Substitutions in a nanobody against a bacterial DUF433 protein

The target is a bacterial DUF433 domain-containing protein, and the sequence here may be just one domain of it. Its site combines helices and loops, with leucine-rich patches among charged and polar residues.

Target sequence: MARYLRAPKTSAQRLELGQYIVADPKICHGKPTFKGTRIMVWQILEELERGMLVDAIVQAWGGKVSRAAVAESMQLARLSLLDENGRLRHPEPTLAAA

Starting nanobody (VHH) sequence: QVQLVESGGGVVQAGGSLRLSCAASGSISSALRLAWYRQAPGNVRRLVAAIITLSRTINYEDSVRGRFTISRDNAENTVSLQMNSLKPEDTAIYYCNVTFFILALGSVRESWGQGTQVTVSS

A model of the two together, with the target as the first chain:
């Protein structure tokens, strides 16, 4: 019996999101992190935005975030931003008048 | 905020089959995780099956492996659970659960359905 969930209507449990990425409510307030670390996906995306090469990112975190994990972070961002037709999922924040 | 509505529950004899469906009010193509949970009377809600989009893996609770199949249909915005060889111990309220990444917040959000009752009589 290795796996069970204590769920209210909104789950507060550890969620596996990929091979390398997890959302655990006990770690960084449930923001996506790399398994076994407190390193957030957001931090890696920010480093990529600043123009860091993937190998430099891997070295900067002591190998705790692999090249494949960096790739998964980019895939997570792309999946969340674009639909299957390549269009933005949320066209404009100002149109969120709803 | 995607709303989820489960259907397909009911009463069935042991050994029978049911197919649960979860209709989403919007696109599930970006969902990071799609899952079915169940809660039997007097027990905690437990994971039954989950699809993990990024790793393309499917996890099943041991007691349902080989009998239940979770699937997604992005075009119809549905998540389904095919349940075969049903047993009385499968009796529970079944809940659909979907997890999204909220880009603006850098966080995840789960949506839950209201549940559908499955009763397996012996």
């Amino acid at each position: 019996m290795a796996r069970y969930l204590r769920a209210p209507k909104t789950s507060a449990q550890r969620l596996e999101l990929g091979q390398y990425i997890v959302a655990d409510p006990k770690i960084c307030h449930g923001k996506p992190t790399f398994k076994g670390t407190r390193i957030m996906v957001w931090q890696i995306l920010e480093e990529l935005e600043r123009g860091m090469l993937v190998d430099a990112i891997v070295q900067a975190w002591g190998g705790k975030v692999s090249r494949a994990a960096v790739a998964e972070s980019m895939q997570l961002a792309r999946l969340s931003l674009l639909d299957e037709n390549g269009r933005l999922r949320h066209p404009e924040p100002t149109l969120a008048a709803a | 905020q995607v709303q989820l509505v489960e259907s397909g529950g009911g009463v069935v004899q042991a050994g029978g089959s049911l197919r649960l469906s979860c209709a989403a009010s919007g696109s599930i193509s970006s969902a990071l995780r799609l899952a079915w949970y169940r809660q039997a009377p007097g027990n905690v809600r437990r994971l039954v099956a989950a699809i993990i989009t990024l790793s393309r893996t499917i996890n099943y609770e041991d007691s349902v492996r080989g009998r239940f199949t979770i699937s997604r249909d992005n075009a119809e915005n549905t998540v389904s659970l095919q349940m075969n060889s049903l047993k009385p111990e499968d009796t529970a309220i079944y809940y659909c659960n979907v997890t999204f990444f909220i880009l603006a917040l850098g966080s995840v959000r789960e949506s839950w359905g209201q549940g559908t009752q499955v009763t397996v009589s012996s």

All structures and changes in binding described here are computed, not observed in an experiment. Numbering is sequential along each chain, with no antibody scheme. Target residues are labelled as such, and all others are the binder's. Each mutant is made from the reference, the best design so far, and compared with it.

1. Q: G106, in CDR3, only grazes target K31 and P32. Does G106Y disrupt the binder's association with the target? A: No, predicted association is essentially unaffected, and the reference stays. The tyrosine reaches target W42 and L45. Nearby, S107 gains a hydrogen bond to target K31, and V108 trades target P32 for target L17. The loop seems to rearrange its contacts without net benefit.

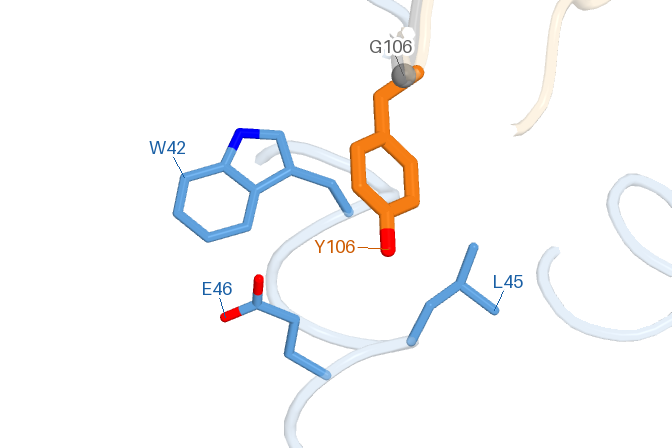
G106Y beside target W42, L45 and E46, with the old side chain gray, the new one orange and target residues blue. The close-ups each come from a single predicted structure, whose polar contacts are dashed; a bond that most other predictions lack is treated as absent in the text.

2. Q: In CDR2, I52 rests against target E16 and L17, and N59 skims target E16. In CDR3, T99 brushes target L15 and L17, and F101 meets target P32, L76 and S80. Is the joint effect of I52L, N59T, T99Y and F101L on affinity positive, negative, or null? A: Strongly negative in the prediction, so none is kept. The mutant cannot be placed reliably on the target, which leaves no contacts to explain the loss and no single substitution to blame.

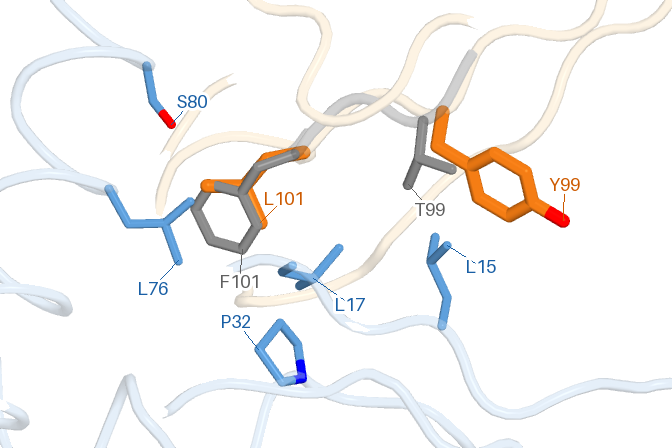
F101L and T99Y with target L15, L17, P32, L76 and S80.

3. Q: Imagine a binder that differs from the reference only by F101N, replacing the CDR3 ring that lies against target P32, L76 and S80. How would its affinity compare? A: Lower predicted affinity, so F101 stays. Asparagine still touches target L76 and S80 and hydrogen-bonds to the latter, but loses target P32. L32 also parts from target L76, while E110 gains a hydrogen bond to target Q13. The polar gains probably cannot repay the loss of a broad ring on this largely nonpolar surface.

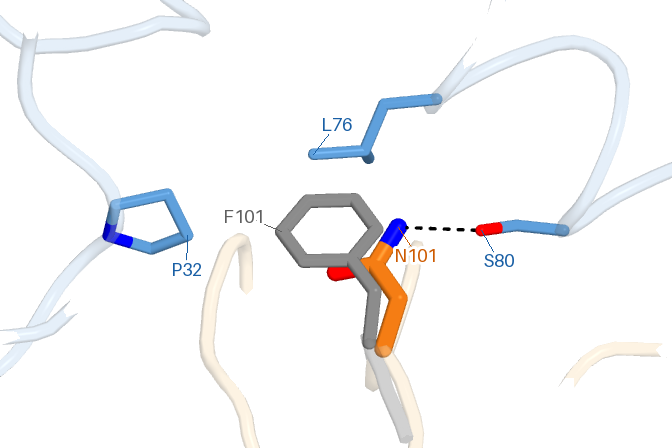
F101N with target P32, L76 and S80.

4. Q: S30, in CDR1, sits against target L79 and R89. Does S30G disrupt association? A: No, association is predicted to be promoted, and this mutant becomes the reference. Glycine makes only faint contact with those residues, so the contacts do not explain the gain. Its greater backbone freedom may let CDR1 settle with less strain.

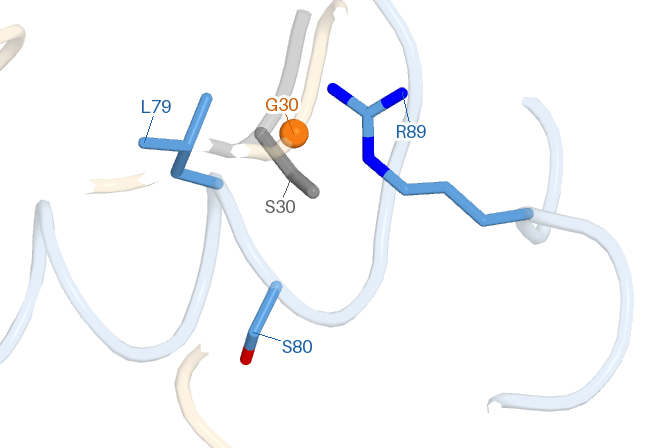
S30G with target L79, S80 and R89.

5. Q: L105, in CDR3, makes a backbone hydrogen bond to target K31. Is the effect of L105I on affinity positive, negative, or null? A: Null, as modelled, and leucine stays. The hydrogen bond goes, as does the contact between V108 and target P32, but Y37 bonds to target Q13 and L103 meets target S80. These changes may roughly cancel.

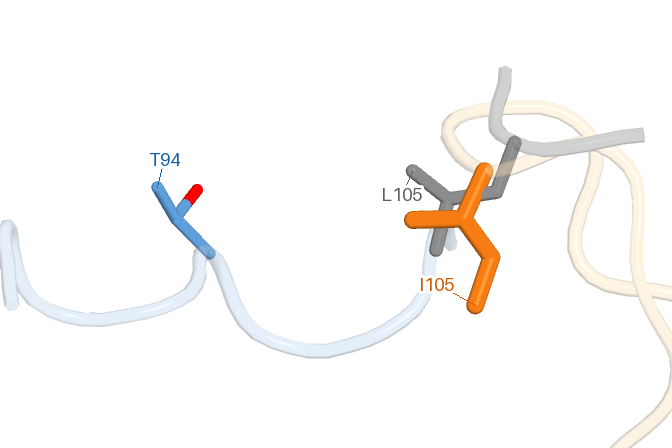
L105I with target T94.

6. Q: L103, in CDR3, lies against target A77 and L81. Imagine a version differing only by L103Y. How would its affinity compare? A: Higher predicted affinity than the reference, and L103Y is carried forward. Tyrosine keeps both contacts, adds target L45 and hydrogen-bonds to target E49. F101 also reaches target L45, and Y37 bonds to target Q13. Tyrosine probably suits this spot because its ring covers nonpolar helix surface while its hydroxyl meets a carboxylate at the edge.

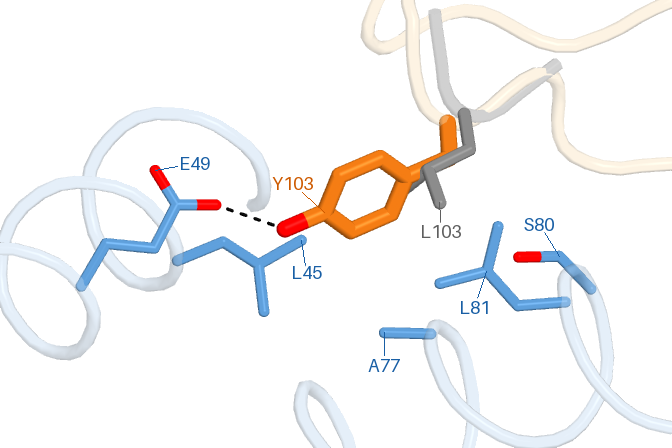
L103Y with target L45, E49, A77, S80 and L81.

7. Q: In CDR1, L32 contacts target L17 and L76, and R33 contacts target L15. In CDR3, Y103 engages target L45, E49, A77 and L81, while S107 grazes target K31 and P32. Do L32N, R33L, Y103V and S107P together disrupt association? A: Yes, predicted association is severely disrupted, and all are discarded. No dependable bound arrangement emerges. Asparagine brings polarity among leucines, valine lacks tyrosine's reach and hydroxyl, and proline restricts the loop. Any of these could contribute, but none is tested alone.

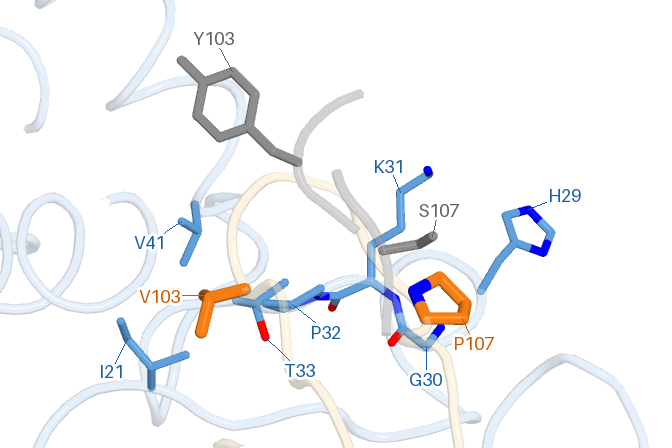
Y103V and S107P, laid onto the earlier design's pose, with target residues including G30, K31, P32 and V41.

8. Q: S55, in CDR2, touches target G18 and Q19. Is the effect of S55T on affinity positive, negative, or null? A: Null in the prediction, so serine stays. Threonine touches the same loop residues, and its extra methyl group apparently finds little to do.

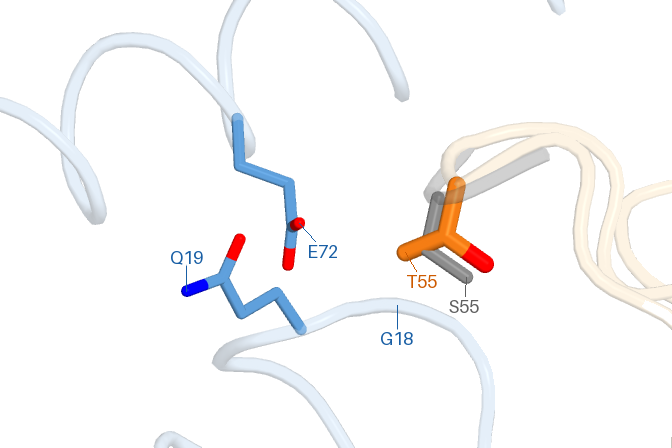
S55T with target G18, Q19 and E72.

9. Q: F100, in CDR3, has no lasting contact with the target. Imagine a version differing only by F100K. How would its affinity compare? A: Comparable predicted affinity, and the reference is unchanged. Lysine forms a salt bridge with target E92. Pairing charges means stripping some water from both, a cost that may offset the attraction here.

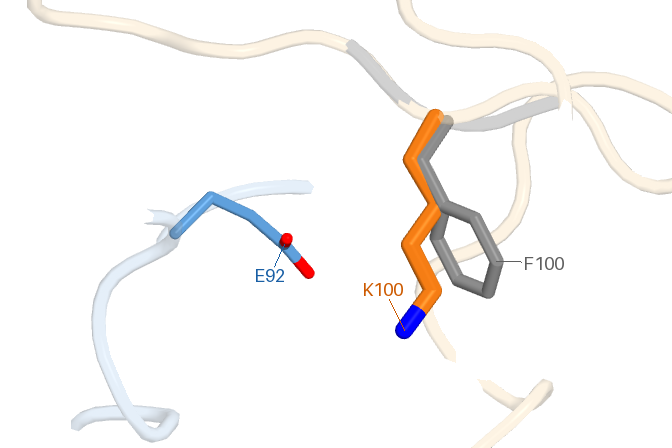
F100K with target E92.

10. Q: In CDR1, L32 meets target L17 and L76, and R33 meets target L15. In CDR3, F100 has no steady partner, while E110 touches target L15 and hydrogen-bonds to target S11. Do L32V, R33Y, F100K and E110Q together disrupt association? A: No, predicted association is promoted, and all four enter the reference. V32 keeps the old contacts and adds target L79, Y33 and Q110 lie against target L15, and K100 pairs with target E92. Backbone hydrogen bonds appear from R45 to target Q13 and from F101 to target S80, and I102 meets target E92. Meanwhile Y37 loses its bond to target Q13, and S55 leaves target Q19. Uncharged neighbours may suit target L15 better, but the gain belongs to the set: only F100K has been tried alone, with little effect.

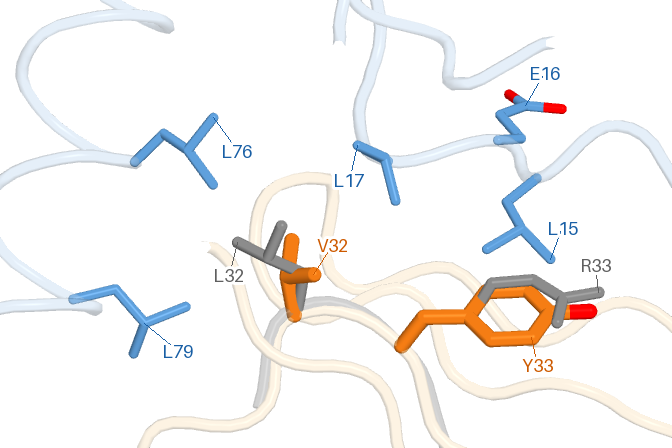
L32V and R33Y with target L15, E16, L17, L76 and L79.

11. Q: F101 now nestles against target P32, L45 and L76, with a backbone hydrogen bond to target S80. Is the effect of F101I on affinity positive, negative, or null? A: Strongly negative, as computed, and F101 stays. Isoleucine touches target L17, P32 and L76 but loses target L45 and the hydrogen bond. L105 gains target V41, L45 and L76, whereas V32, I102 and Y103 lose target L17, E92 and L45, respectively. Since asparagine also falls short here, the ring's size and flat shape probably matter, and hydrophobicity alone seems insufficient.

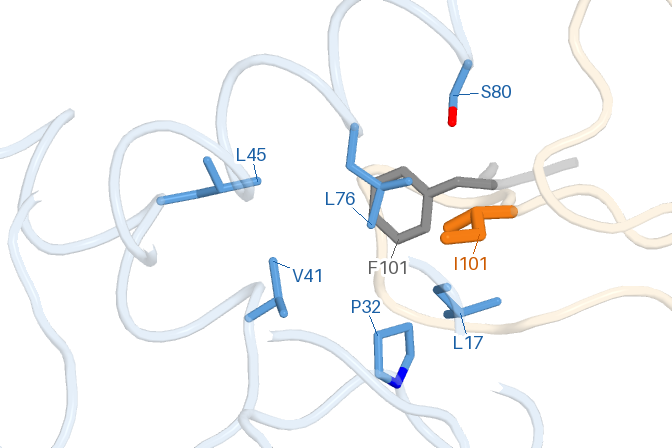
F101I with target L17, P32, V41, L45, L76 and S80.

12. Q: S29, in CDR1, hydrogen-bonds to target R89. Imagine a version differing only by S29G. How would its affinity compare? A: Predicted affinity is roughly unchanged, and serine stays. Glycine bonds to target R89 through its backbone, which suggests that the hydroxyl is dispensable as long as the link survives.

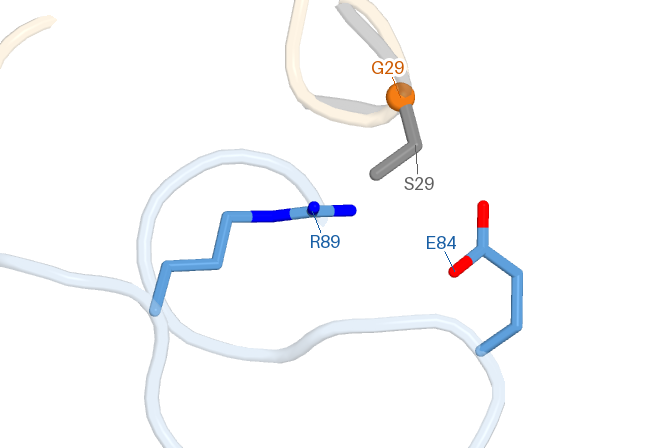
S29G with target E84 and R89.

13. Q: Does S29M, replacing that same serine bonded to target R89, disrupt association? A: Yes, association is predicted to be disrupted, and the mutant is dropped. Methionine touches target E84, and the bond to target R89 disappears. In CDR3, K100 and I102 lose target E92, and R109 loses its hydrogen bond to the backbone of target P93. With serine and glycine both tolerated, methionine's bulk may be displacing this stretch of target loop.

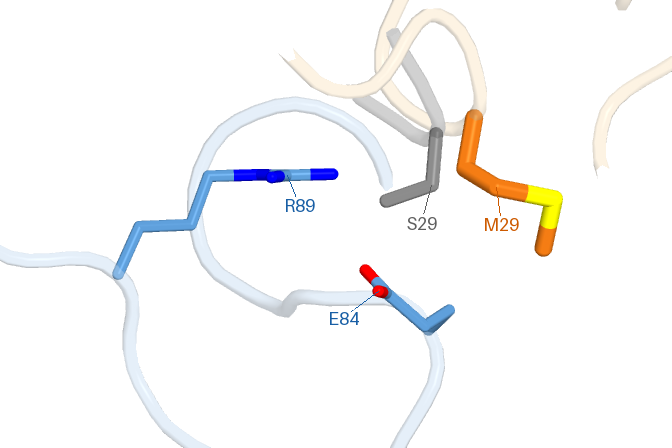
S29M with target E84 and R89.

14. Q: F101 has its ring against target P32, L45 and L76 and its backbone bonded to target S80. Is the effect of F101D on affinity positive, negative, or null? A: Strongly negative in the prediction, and the reference stands. There is no trustworthy bound structure from which to read contacts. Aspartate probably compounds the loss of the ring by bringing a charge to a nonpolar patch.

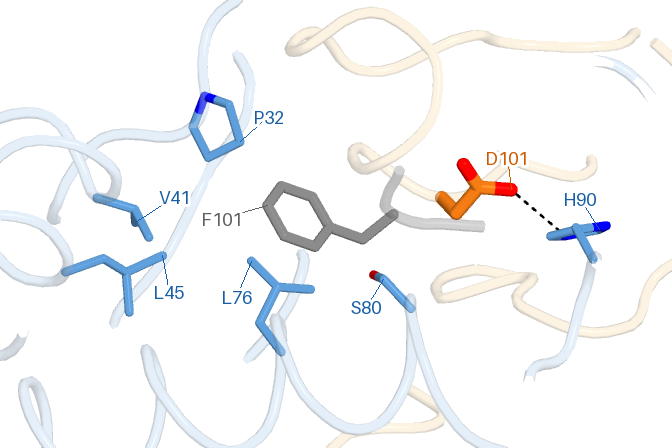
F101D with target residues including P32, L45, L76 and S80.

15. Q: T53, in CDR2, leans on target L79. Imagine a version differing only by T53R. How would its affinity compare? A: Comparable modelled affinity, so threonine stays. Arginine keeps the contact, perhaps through the nonpolar part of its side chain. L54 gains target L17 and G18, while Y103 loses a backbone hydrogen bond to target S80, plausibly an even exchange.

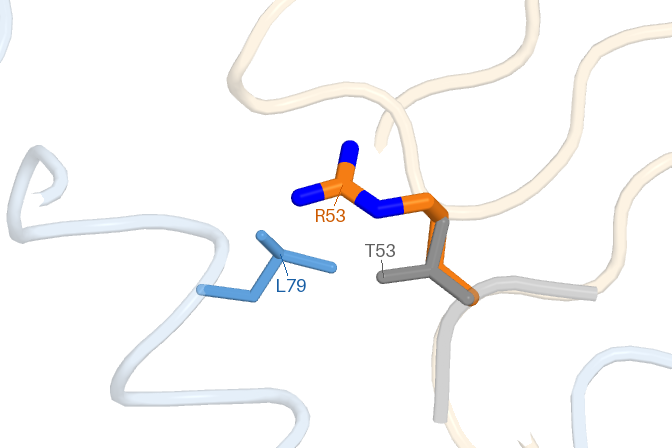
T53R with target L79.

16. Q: I102, in CDR3, rests against target E92. Does I102V disrupt association? A: No, predicted association is about the same, and isoleucine stays. The shorter valine leaves target E92 and merely brushes target S80, suggesting that the lost contact contributes little.

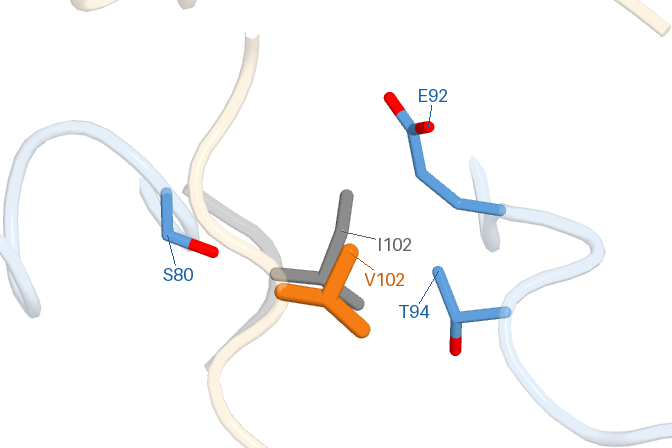
I102V with target S80, E92 and T94.

The best design overall carries S30G, L32V, R33Y, F100K, L103Y and E110Q. It is predicted to bind far better than the starting nanobody, and its interface is modelled with confidence.

Final sequence: QVQLVESGGGVVQAGGSLRLSCAASGSISGAVYLAWYRQAPGNVRRLVAAIITLSRTINYEDSVRGRFTISRDNAENTVSLQMNSLKPEDTAIYYCNVTKFIYALGSVRQSWGQGTQVTVSS

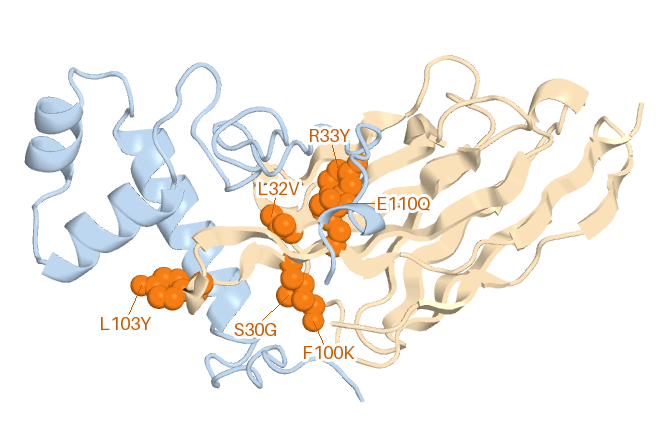
The whole final complex, with the target pale blue, the binder pale orange and side chains that differ from the start as orange spheres.

Against this target, the predictions favor two aromatic residues in CDR3. Phenylalanine at 101 covers target P32, L45 and L76. Tyrosine at 103 covers target L45, A77 and L81 and offers a hydrogen bond to target E49.

Around them, the predictions favor glycine at 30 and a small residue at 29 that keeps the link to target R89. V32, Y33, K100 and Q110 are favored as a group, placing uncharged side chains on target L15, L17, L76 and L79 and a positive charge by target E92. Positions 53, 55, 102, 105 and 106 tolerate the substitutions tried without clear predicted gain.

The changes to avoid are replacing the ring at 101 with a polar, charged or branched aliphatic side chain, and putting a long side chain such as methionine at 29. An added contact or salt bridge does not by itself promise higher predicted affinity.